# Designing a nanobody against ribosome-binding factor A

The target is ribosome-binding factor A from Candidatus Mycoplasma haemohominis, a member of a protein family that helps the small ribosomal subunit mature. The site spans a loop with polar and basic side chains, the neighbouring strands with their exposed hydrophobic residues, and parts of nearby helices.

Target sequence: MFYESIEAKRHVKKLHNLLLKSFHEDLEDPLFKRITINHLRLNRTKTIATVYLDLGSIKDTKRKNLVLKKINKLNNLFRNSLSSSLDKYRIPFFRFEEDKVFAKGQKVEQLINLDLSNGEGN

Starting nanobody: EVQLQASGGGLVQPGGSLRLSCAASGITVRDYYMSWYRQAPGKQREVVATIIDDDLKPYQDSVEGRFTISRDMAKNTVYLQMNSLKPEDTAVYFCNADREDPDDPAYWGQGTQVTVSS

Predicted complex (target, then binder):
Amino acid sequence: MFYESIEAKRHVKKLHNLLLKSFHEDLEDPLFKRITINHLRLNRTKTIATVYLDLGSIKDTKRKNLVLKKINKLNNLFRNSLSSSLDKYRIPFFRFEEDKVFAKGQKVEQLINLDLSNGEGN
Amino acid sequence: EVQLQASGGGLVQPGGSLRLSCAASGITVRDYYMSWYRQAPGKQREVVATIIDDDLKPYQDSVEGRFTISRDMAKNTVYLQMNSLKPEDTAVYFCNADREDPDDPAYWGQGTQVTVSS
């Protein structure tokens, strides 16, 4: 059990680093260079990686959805780019999502900071 | 008890078509990533296609445009429509159900043989 968790973490770390590299090197659209990967998770069979993106640079929800749709259609571009560097690890299909937990946490933190500023200063 | 019953394999000539079926019981196919895998002799099992959701059904590069994965919620069944079959598609095909829940194992169906030969 713990051994499987450690190996899964190594697989995730390798995928994360390589996918970031692919975002910088294999995509021509400057918009994708402003997107960061917060974390990713593998399913049990290691055939699907769910990739949680920070889309904070994109303010419009409709634009976020269009970007996600475009990125999700690039599965084989990413898989082909990573194939030479994932020697012993399986190359998963990717599901790209906005990291809504991260976005929600930032909103809560900002609301708390506004309350503290209003209560203290004025 | 979870069971995945794969069927629909057979012998077909190059350029032909087959439709594989995976009938599930003990789980609801909507709740799982449903996939088809294949394993050719002497090779490792590889993922062919997956239903991640209704709008995201990625395919292995070698089958994209020829194979279509789909599901029928009323029959709790997943399908793989295989068109324009080639000899390199010859393999045992397996259906799989998986999700990100540490208390819920991945489930595998029995394989169904697909042979593409003249």
């Amino acid at each position: 059990m713990f051994y499987e968790s450690i190996e899964a973490k190594r697989h995730v770390k390798k995928l994360h680093n390589l996918l970031l590299k692919s975002f910088h090197e294999d995509l021509e659209d400057p918009l994708f260079k402003r997107i960061t990967i917060n974390h990713l998770r593998l399913n049990r069979t290691k055939t699907i990686a769910t990739v949680y993106l920070d889309l904070g640079s994109i303010k419009d929800t409709k634009r976020k959805n269009l970007v996600l749709k475009k990125i999700n259609k690039l599965n084989n571009l990413f898989r082909n780019s990573l194939s030479s560097s994932l020697d012993k690890y399986r190359i998963p299909f990717f599901r790209f999502e906005e990291d809504k937990v991260f976005a929600k946490g930032q909103k809560v933190e900002q609301l708390i900071n506004l309350d503290l500023s209003n209560g203290e200063g004025n | 008890e979870v069971q995945l019953q794969a069927s629909g394999g057979g012998l077909v000539q190059p350029g032909g078509s087959l439709r594989l079926s995976c009938a599930a019981s003990g789980i609801t196919v909507r709740d799982y990533y449903m996939s088809w895998y294949r394993q050719a002799p002497g090779k490792q099992r590889e993922v062919v296609a997956t239903i991640i959701d209704d709008d995201l059904k990625p395919y292995q590069d070698s089958v994209e445009g020829r194979f279509t994965i789909s599901r029928d919620m009323a029959k709790n069944t997943v399908y793989l429509q295989m068109n324009s079959l080639k000899p390199e598609d010859t393999a045992v095909y397996f259906c799989n159900a998986d999700r990100e829940d540490p208390d819920d194992p991945a489930y595998w169906g029995q394989g169904t043989q697909v042979t593409v030969s003249s």

Numbering is sequential along each chain and follows no antibody scheme. All structures and binding outcomes here are computer predictions, not measurements. Each variant is built on and compared with the template, the best design so far. Replacements are always in the binder, whose recognition loops are CDR1, CDR2 and CDR3.

## 1. Y59L, D98N, P102Q

In CDR2, Y59 makes a backbone hydrogen bond with target N76. In CDR3, D98 hydrogen-bonds to the target's N43–T45 loop, and the P102 backbone to target R44. What happens when all three change?

Result: The modelled interaction gets weaker, and no reliable pose emerges. Removing the charge at 98 or the rigid proline may unsettle CDR3, but the effects cannot be separated.

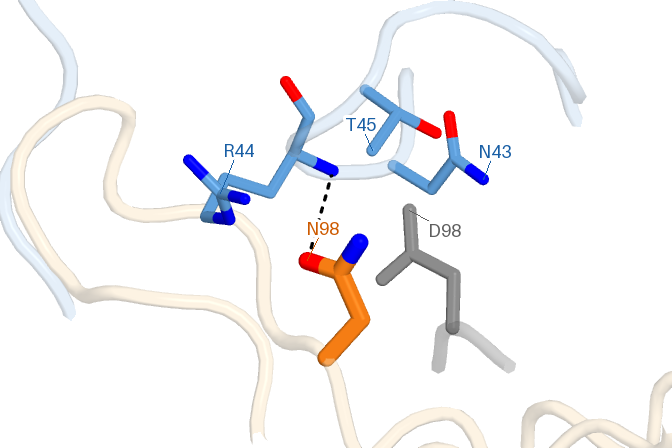
D98N beside target N43, R44 and T45, with the old side chain gray, the new one orange and target residues blue. Throughout, dashed lines are the polar contacts of just the one model drawn; the description keeps to bonds found in a majority of the models.

## 2. P58E, Y59L, D98Y, D104S

P58 in CDR2 rests against target N75 and F93, while D104 in CDR3 grazes target R44. How do replacements here fare alongside changes to the hydrogen-bonding Y59 and D98?

Result: The set is predicted to be harmful, leaving the placement uncertain. Tyrosine may be too bulky for the polar niche around 98.

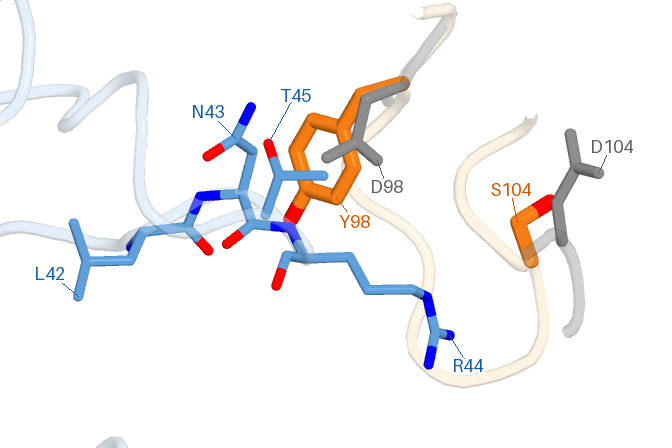
D98Y and D104S, overlaid on the template's pose, near target L42 to T45.

## 3. P105S

P105 in CDR3 only brushes target R44. Does a more flexible serine matter there?

Result: It is expected to enhance affinity, and this variant becomes the template. S105 remains marginal, but binder E100 switches its hydrogen bond from target T50 to target Y52, and the binder's D103 backbone bonds to target R44. The benefit probably comes indirectly, from CDR3 resettling.

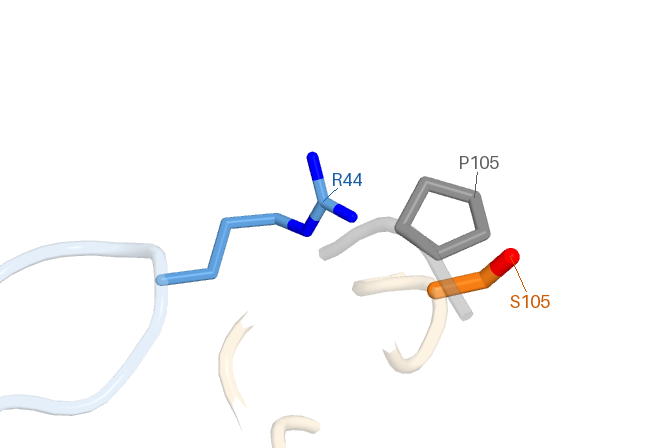
P105S beside target R44.

## 4. P102Y

Binder P102 lies against target R44 and bonds to it through the backbone. What does a large aromatic side chain do here?

Result: The modelled interaction gets much weaker, with no dependable pose. CDR3 in this template may need the proline's constraint, or may hold the ring at an awkward angle.

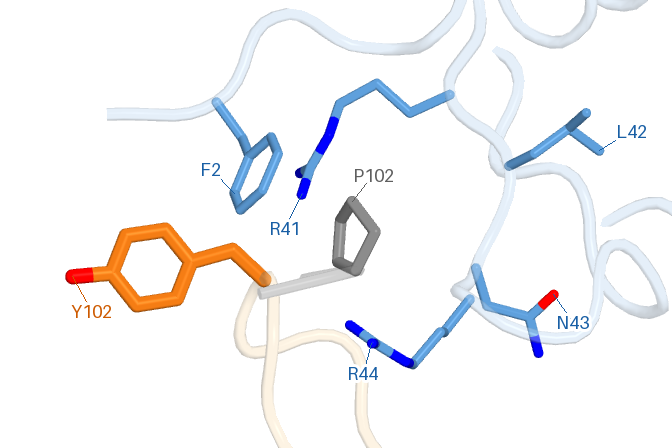
P102Y with target F2 and R41 to R44.

## 5. P58H

Binder P58 meets target N75 and F93. How does histidine compare?

Result: This replacement is predicted to be very harmful, and the binder's position becomes unclear. A bulkier, polar ring may fit poorly beside target F93.

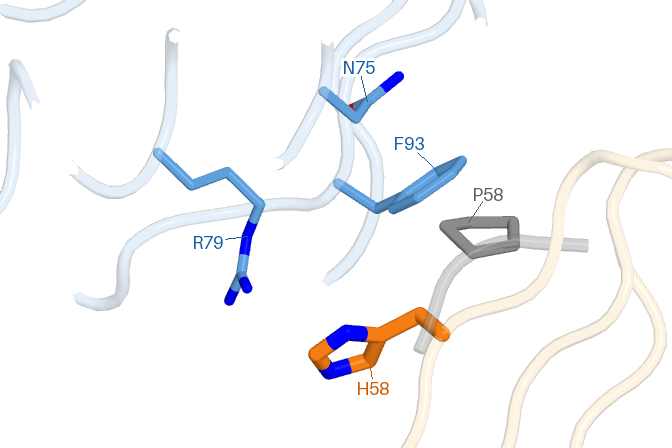
P58H near target N75, R79 and F93.

## 6. Y33K, D98S, P102D, D103Y

Y33 in CDR1 leans on target I48 and hydrogen-bonds to target R95. Binder D98, P102 and D103 all bond to the target's N43–T45 loop. What follows from changing both regions?

Result: Expected affinity falls sharply, without a credible pose. Lysine brings positive charge near target R95, and serine may be too short to reach the loop. Either could contribute.

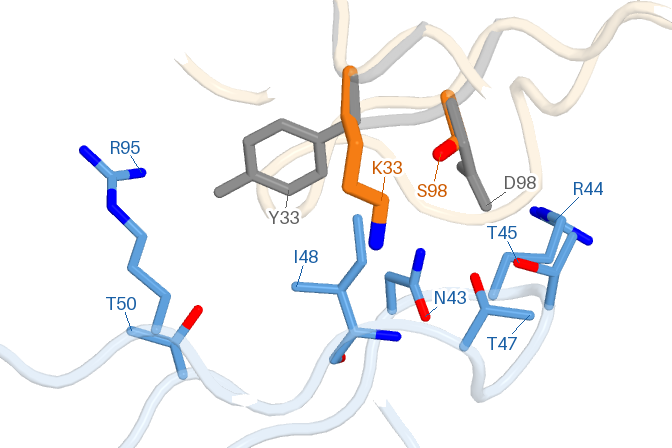
Y33K and D98S, overlaid on the template's pose, near target N43, T45, I48 and R95.

## 7. P58M

Would flexible, hydrophobic methionine suit the spot where binder P58 touches target N75 and F93?

Result: The modelled interaction gets weaker, though less so than with histidine, and the pose is unresolved. Since both replacements are larger than proline, limited space is a plausible explanation.

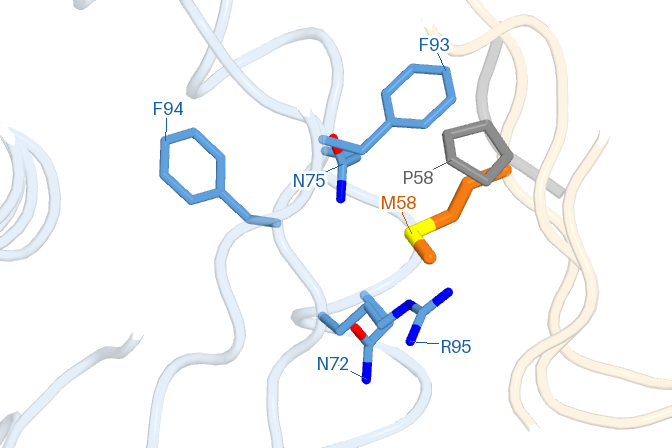
P58M near target N72, N75, F93 and R95.

## 8. Y33L, I52V, D98G

Binder Y33 and the CDR2 residue I52 both contact target I48 and R95, while D98 holds the target loop. What is the effect of shrinking all three?

Result: The combination is predicted to be strongly harmful and yields no trustworthy complex. Smaller side chains probably leave gaps, and neither leucine nor glycine offers side-chain hydrogen bonds.

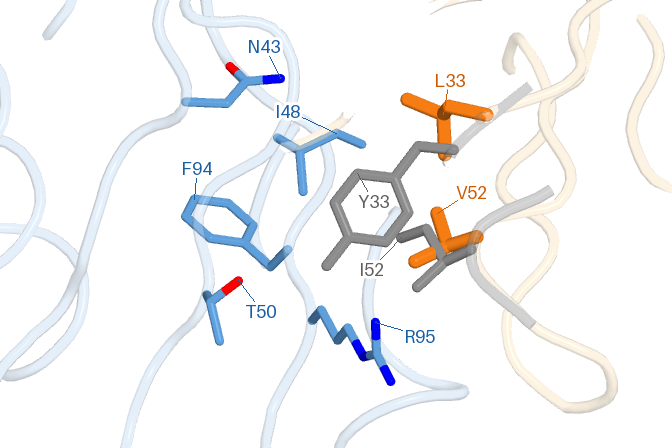
I52V and Y33L near target I48, T50 and R95.

## 9. R99T, E100P, S105P

In CDR3, R99 skims target N43 and R44, E100 touches target T50 and bonds to target Y52, and S105 grazes target R44. What if 99 and 100 lose their charges and proline returns at 105?

Result: The modelled interaction gets stronger, making this the template. P100 keeps contact with target T50, while T99 and P105 stay peripheral. Binder D53 gains a salt bridge to target R95, and binder Y33 moves its hydrogen bond from that arginine to target T50. Framework Y37 leaves target T47 and settles closer against target T45. A stiffer CDR3 may help, though no replacement can be credited alone.

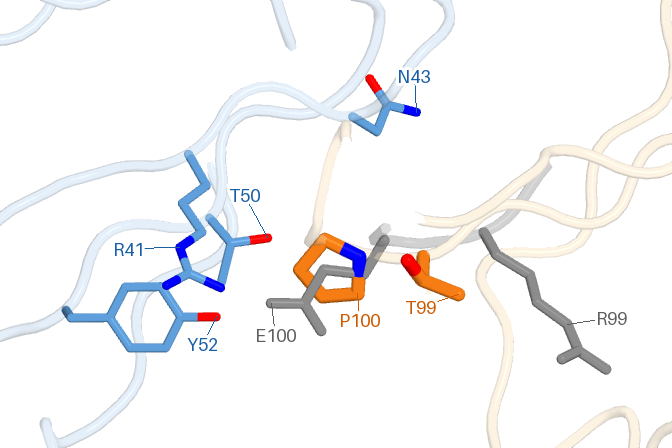
E100P and R99T near target R41, N43, T50 and Y52.

## 10. Y33F, D53L, D98Q, D101E

Binder Y33 and D98 hydrogen-bond to target T50 and N43, respectively. D53 in CDR2 pairs with target R95, and D101 in CDR3 with target R41. Can other side chains stand in for them?

Result: They are expected to reduce affinity greatly, and no pose is convincing. Losing a hydroxyl and two negative charges together may cost too much polar contact.

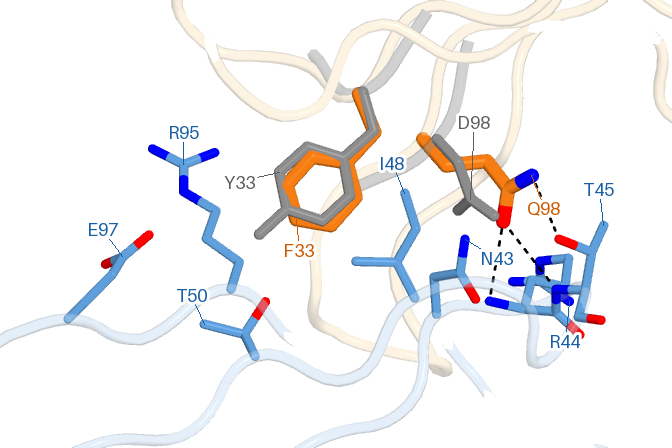
Y33F and D98Q near target N43, T45, I48, T50 and R95.

## 11. I52V, P100E, P102L, A106P

Binder I52 contacts target I48 and R95, and P100 contacts target T50. Binder P102 bonds to target R44, which A106 brushes. How does the design respond to trimming 52 and rearranging the CDR3 prolines?

Result: The modelled interaction is far weaker, with no settled placement. Moving prolines probably reshapes the loop, and valine may cover less of the target.

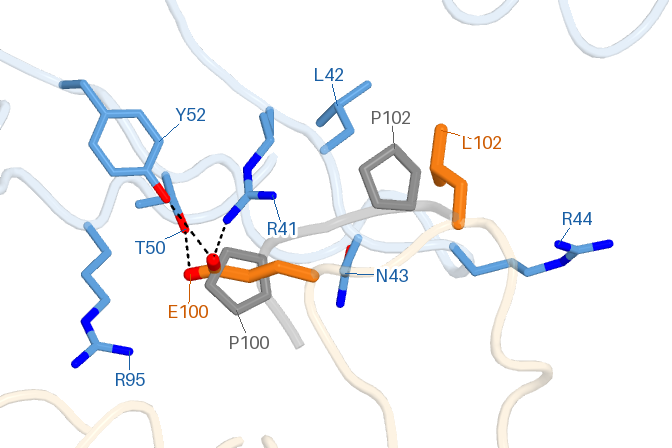
P100E and P102L near target R41 to R44, T50 and Y52.

## 12. I52P, D55S, L56G, P105T

In CDR2, I52 and L56 lie against target R95, and I52 also meets target I48. Binder D55 and P105 graze target K69 and R44, respectively. What comes of replacing all four?

Result: A large drop in affinity is predicted, and the pose is doubtful. Glycine removes a hydrophobic side chain, and proline may distort CDR2.

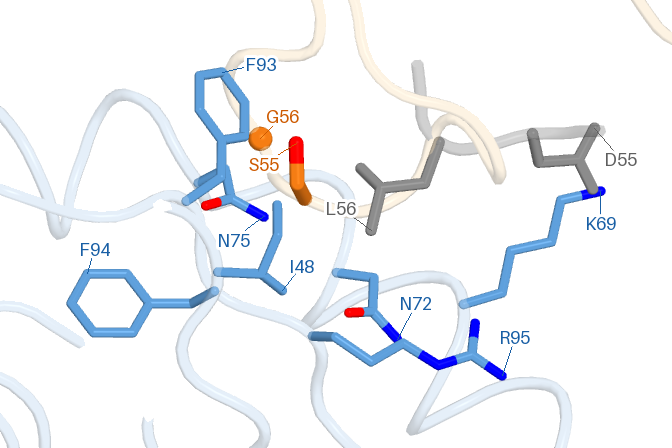
L56G and D55S, overlaid on the template's pose, near target K69, N72, F93 and R95.

## 13. P102Y

Binder P102 still makes a backbone hydrogen bond with target R44. How does tyrosine fare in a template that now has T99, P100 and P105?

Result: It is predicted to be very helpful and is carried forward. Y102 nestles against target E4, A8, N43, R44 and K46, keeps the bond to R44 and adds a backbone-to-backbone bond with target L42. Binder W108 also reaches target T45.

The ring appears to fill space between the target's loop and first helix. The same replacement is harmful in variant 4, so the intervening CDR3 changes probably let the loop present it differently.

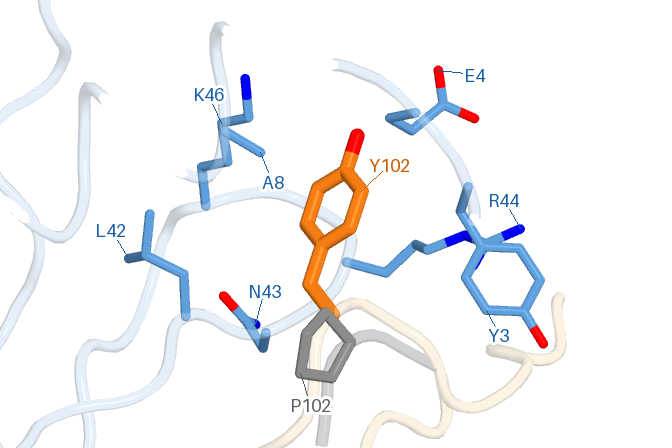
P102Y among target E4, A8, L42, N43, R44 and K46.

## 14. Y33S, D53N, Y102S, D104T

Binder Y33 contacts target I48 and T50, D53 pairs with target R95, Y102 sits between the target's helix and loop, and D104 skims target R44. Will small, neutral polar residues serve?

Result: Expected affinity drops steeply, and no clear pose remains. Serines probably cannot replace the broad contact surfaces of the tyrosines.

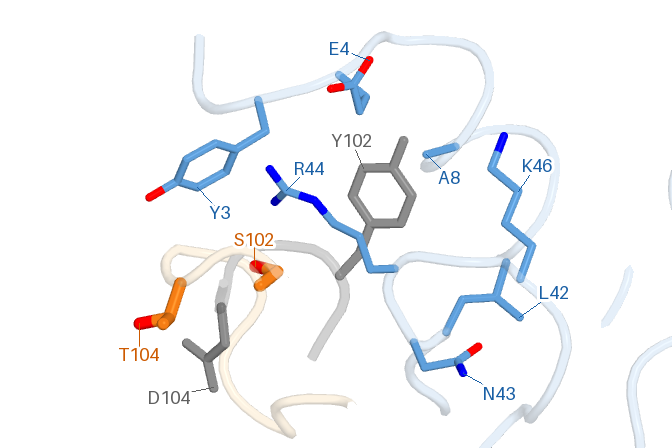
Y102S and D104T, overlaid on the template's pose, near target E4, A8, R44 and K46.

## 15. I52G, Y102N, A106Q

Binder I52 now touches target I48, F93 and R95, while Y102 and A106 both press against target R44. What do glycine and two amides do in their places?

Result: The modelled interaction gets much weaker and lacks a reliable geometry. Both the CDR2 patch and the space around 102 are likely left underfilled.

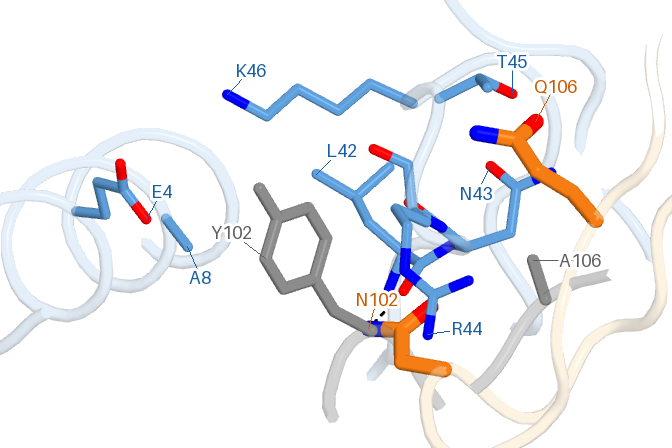
Y102N and A106Q near target E4, A8 and L42 to K46.

## 16. D101V

Binder D101 lies along target R41 and forms a salt bridge with it. What changes with valine, which is similar in size but uncharged?

Result: This single replacement is predicted to be very harmful. V101 hardly reaches target R41, and the salt bridge is gone, suggesting that the charge pair is important.

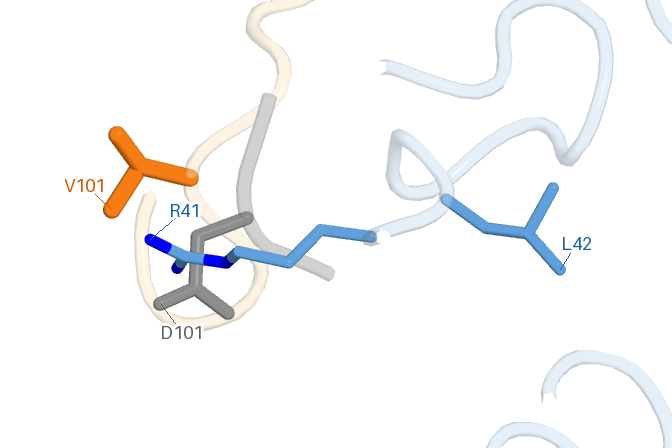
D101V beside target R41 and L42.

## 17. L56E, D98Y, D103W

Binder L56 rests on target N72, F93 and R95. D98 bonds to target N43 and R44, and D103 grazes that arginine. How do a new acid in CDR2 and new aromatics in CDR3 perform?

Result: Together they are expected to reduce affinity markedly, leaving the pose uncertain. Glutamate may suit target F93 poorly, and tyrosine at 98 may crowd the target loop.

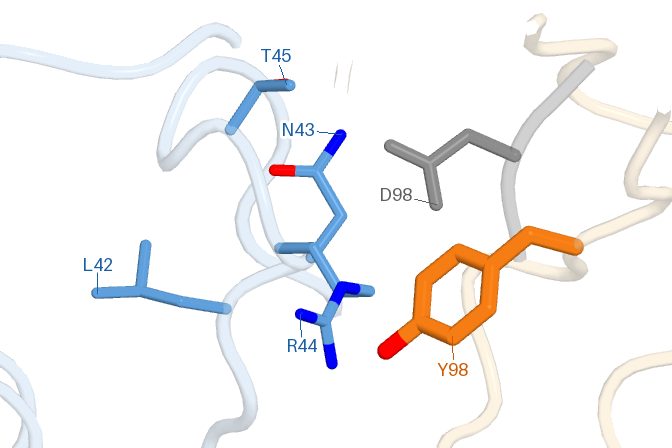
D98Y beside target L42 to T45.

## 18. I52M, D55L, P58K, Y102R

Binder I52 and P58 both meet target F93, D55 brushes target K69, and Y102 is flanked by target R44 and K46. What happens with longer side chains, two of them basic?

Result: The set is predicted to be highly harmful and gives no dependable pose. Added positive charge is probably repelled by this already basic surface.

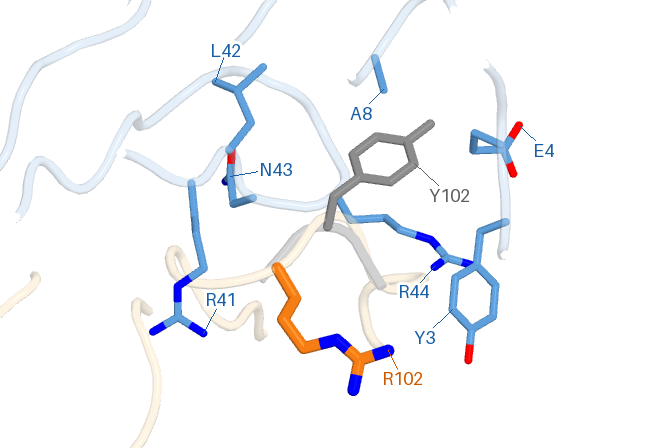
Y102R, overlaid on the template's pose, near target E4, A8, R41 and R44.

## 19. R30S, D53T, P58N, D98E

R30 in CDR1 has no lasting target contact. Binder D53 pairs with target R95, P58 touches target F93, and D98 bonds to target N43 and R44. How does this combination fare?

Result: The modelled interaction gets stronger, and the variant becomes the template. E98 keeps those bonds and adds side-chain and backbone partners at target T45. N58 retains contact with target F93, and S30 stays out of contact. T53 gives up the salt bridge, binder I52 leaves target I48, and binder D101 fits less snugly against target R41. Glutamate's longer reach may outweigh these losses, but its effect is not isolated.

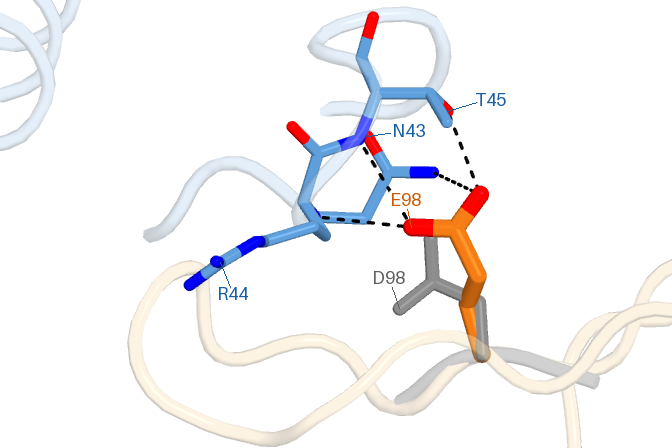
D98E beside target N43, R44 and T45.

## What this target wants from a binder

The best design overall is variant 19, which carries R30S, D53T, P58N, D98E, R99T, E100P and P102Y. It has a confidently modelled interface and is predicted to bind far better than the starting nanobody.

Final sequence: EVQLQASGGGLVQPGGSLRLSCAASGITVSDYYMSWYRQAPGKQREVVATIITDDLKNYQDSVEGRFTISRDMAKNTVYLQMNSLKPEDTAVYFCNAETPDYDDPAYWGQGTQVTVSS

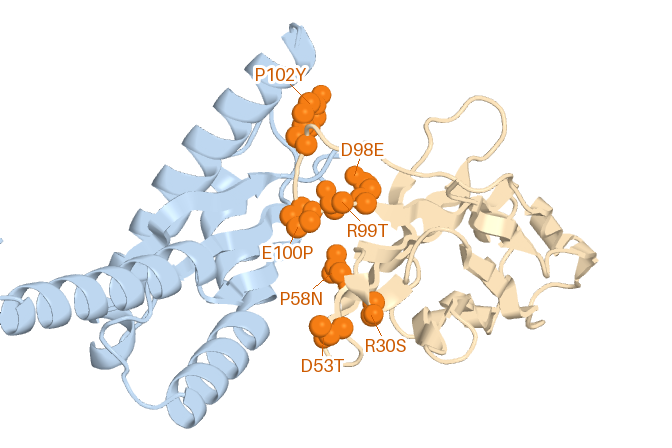
The final complex, with the target pale blue, the binder pale orange and side chains that differ from the start as orange spheres.

The predictions favor a CDR3 that grips the target from R41 to K46. The clearest evidence supports aspartate at binder 101, paired with target R41, and tyrosine at 102, between the target's loop and first helix. That tyrosine helps only in a suitable loop, here one with T99, P100 and P105. An acid at binder 98 bonds to the target's N43–T45 loop in every template, although it never changes alone.

Across the target's I48, F93 and R95, the favored designs keep binder Y33 and the hydrophobic I52 and L56, with a compact residue at 58. Framework Y37 bonds to target T45. These preferences are less certain, resting largely on contacts and combined replacements, and the salt bridge from binder 53 appears dispensable.

The predictions argue against removing the charge at 101 or placing histidine or methionine at 58. More tentatively, they disfavor shrinking the tyrosines or the hydrophobic CDR2 residues, losing the acid at 98, and adding positive charge opposite the target's arginines.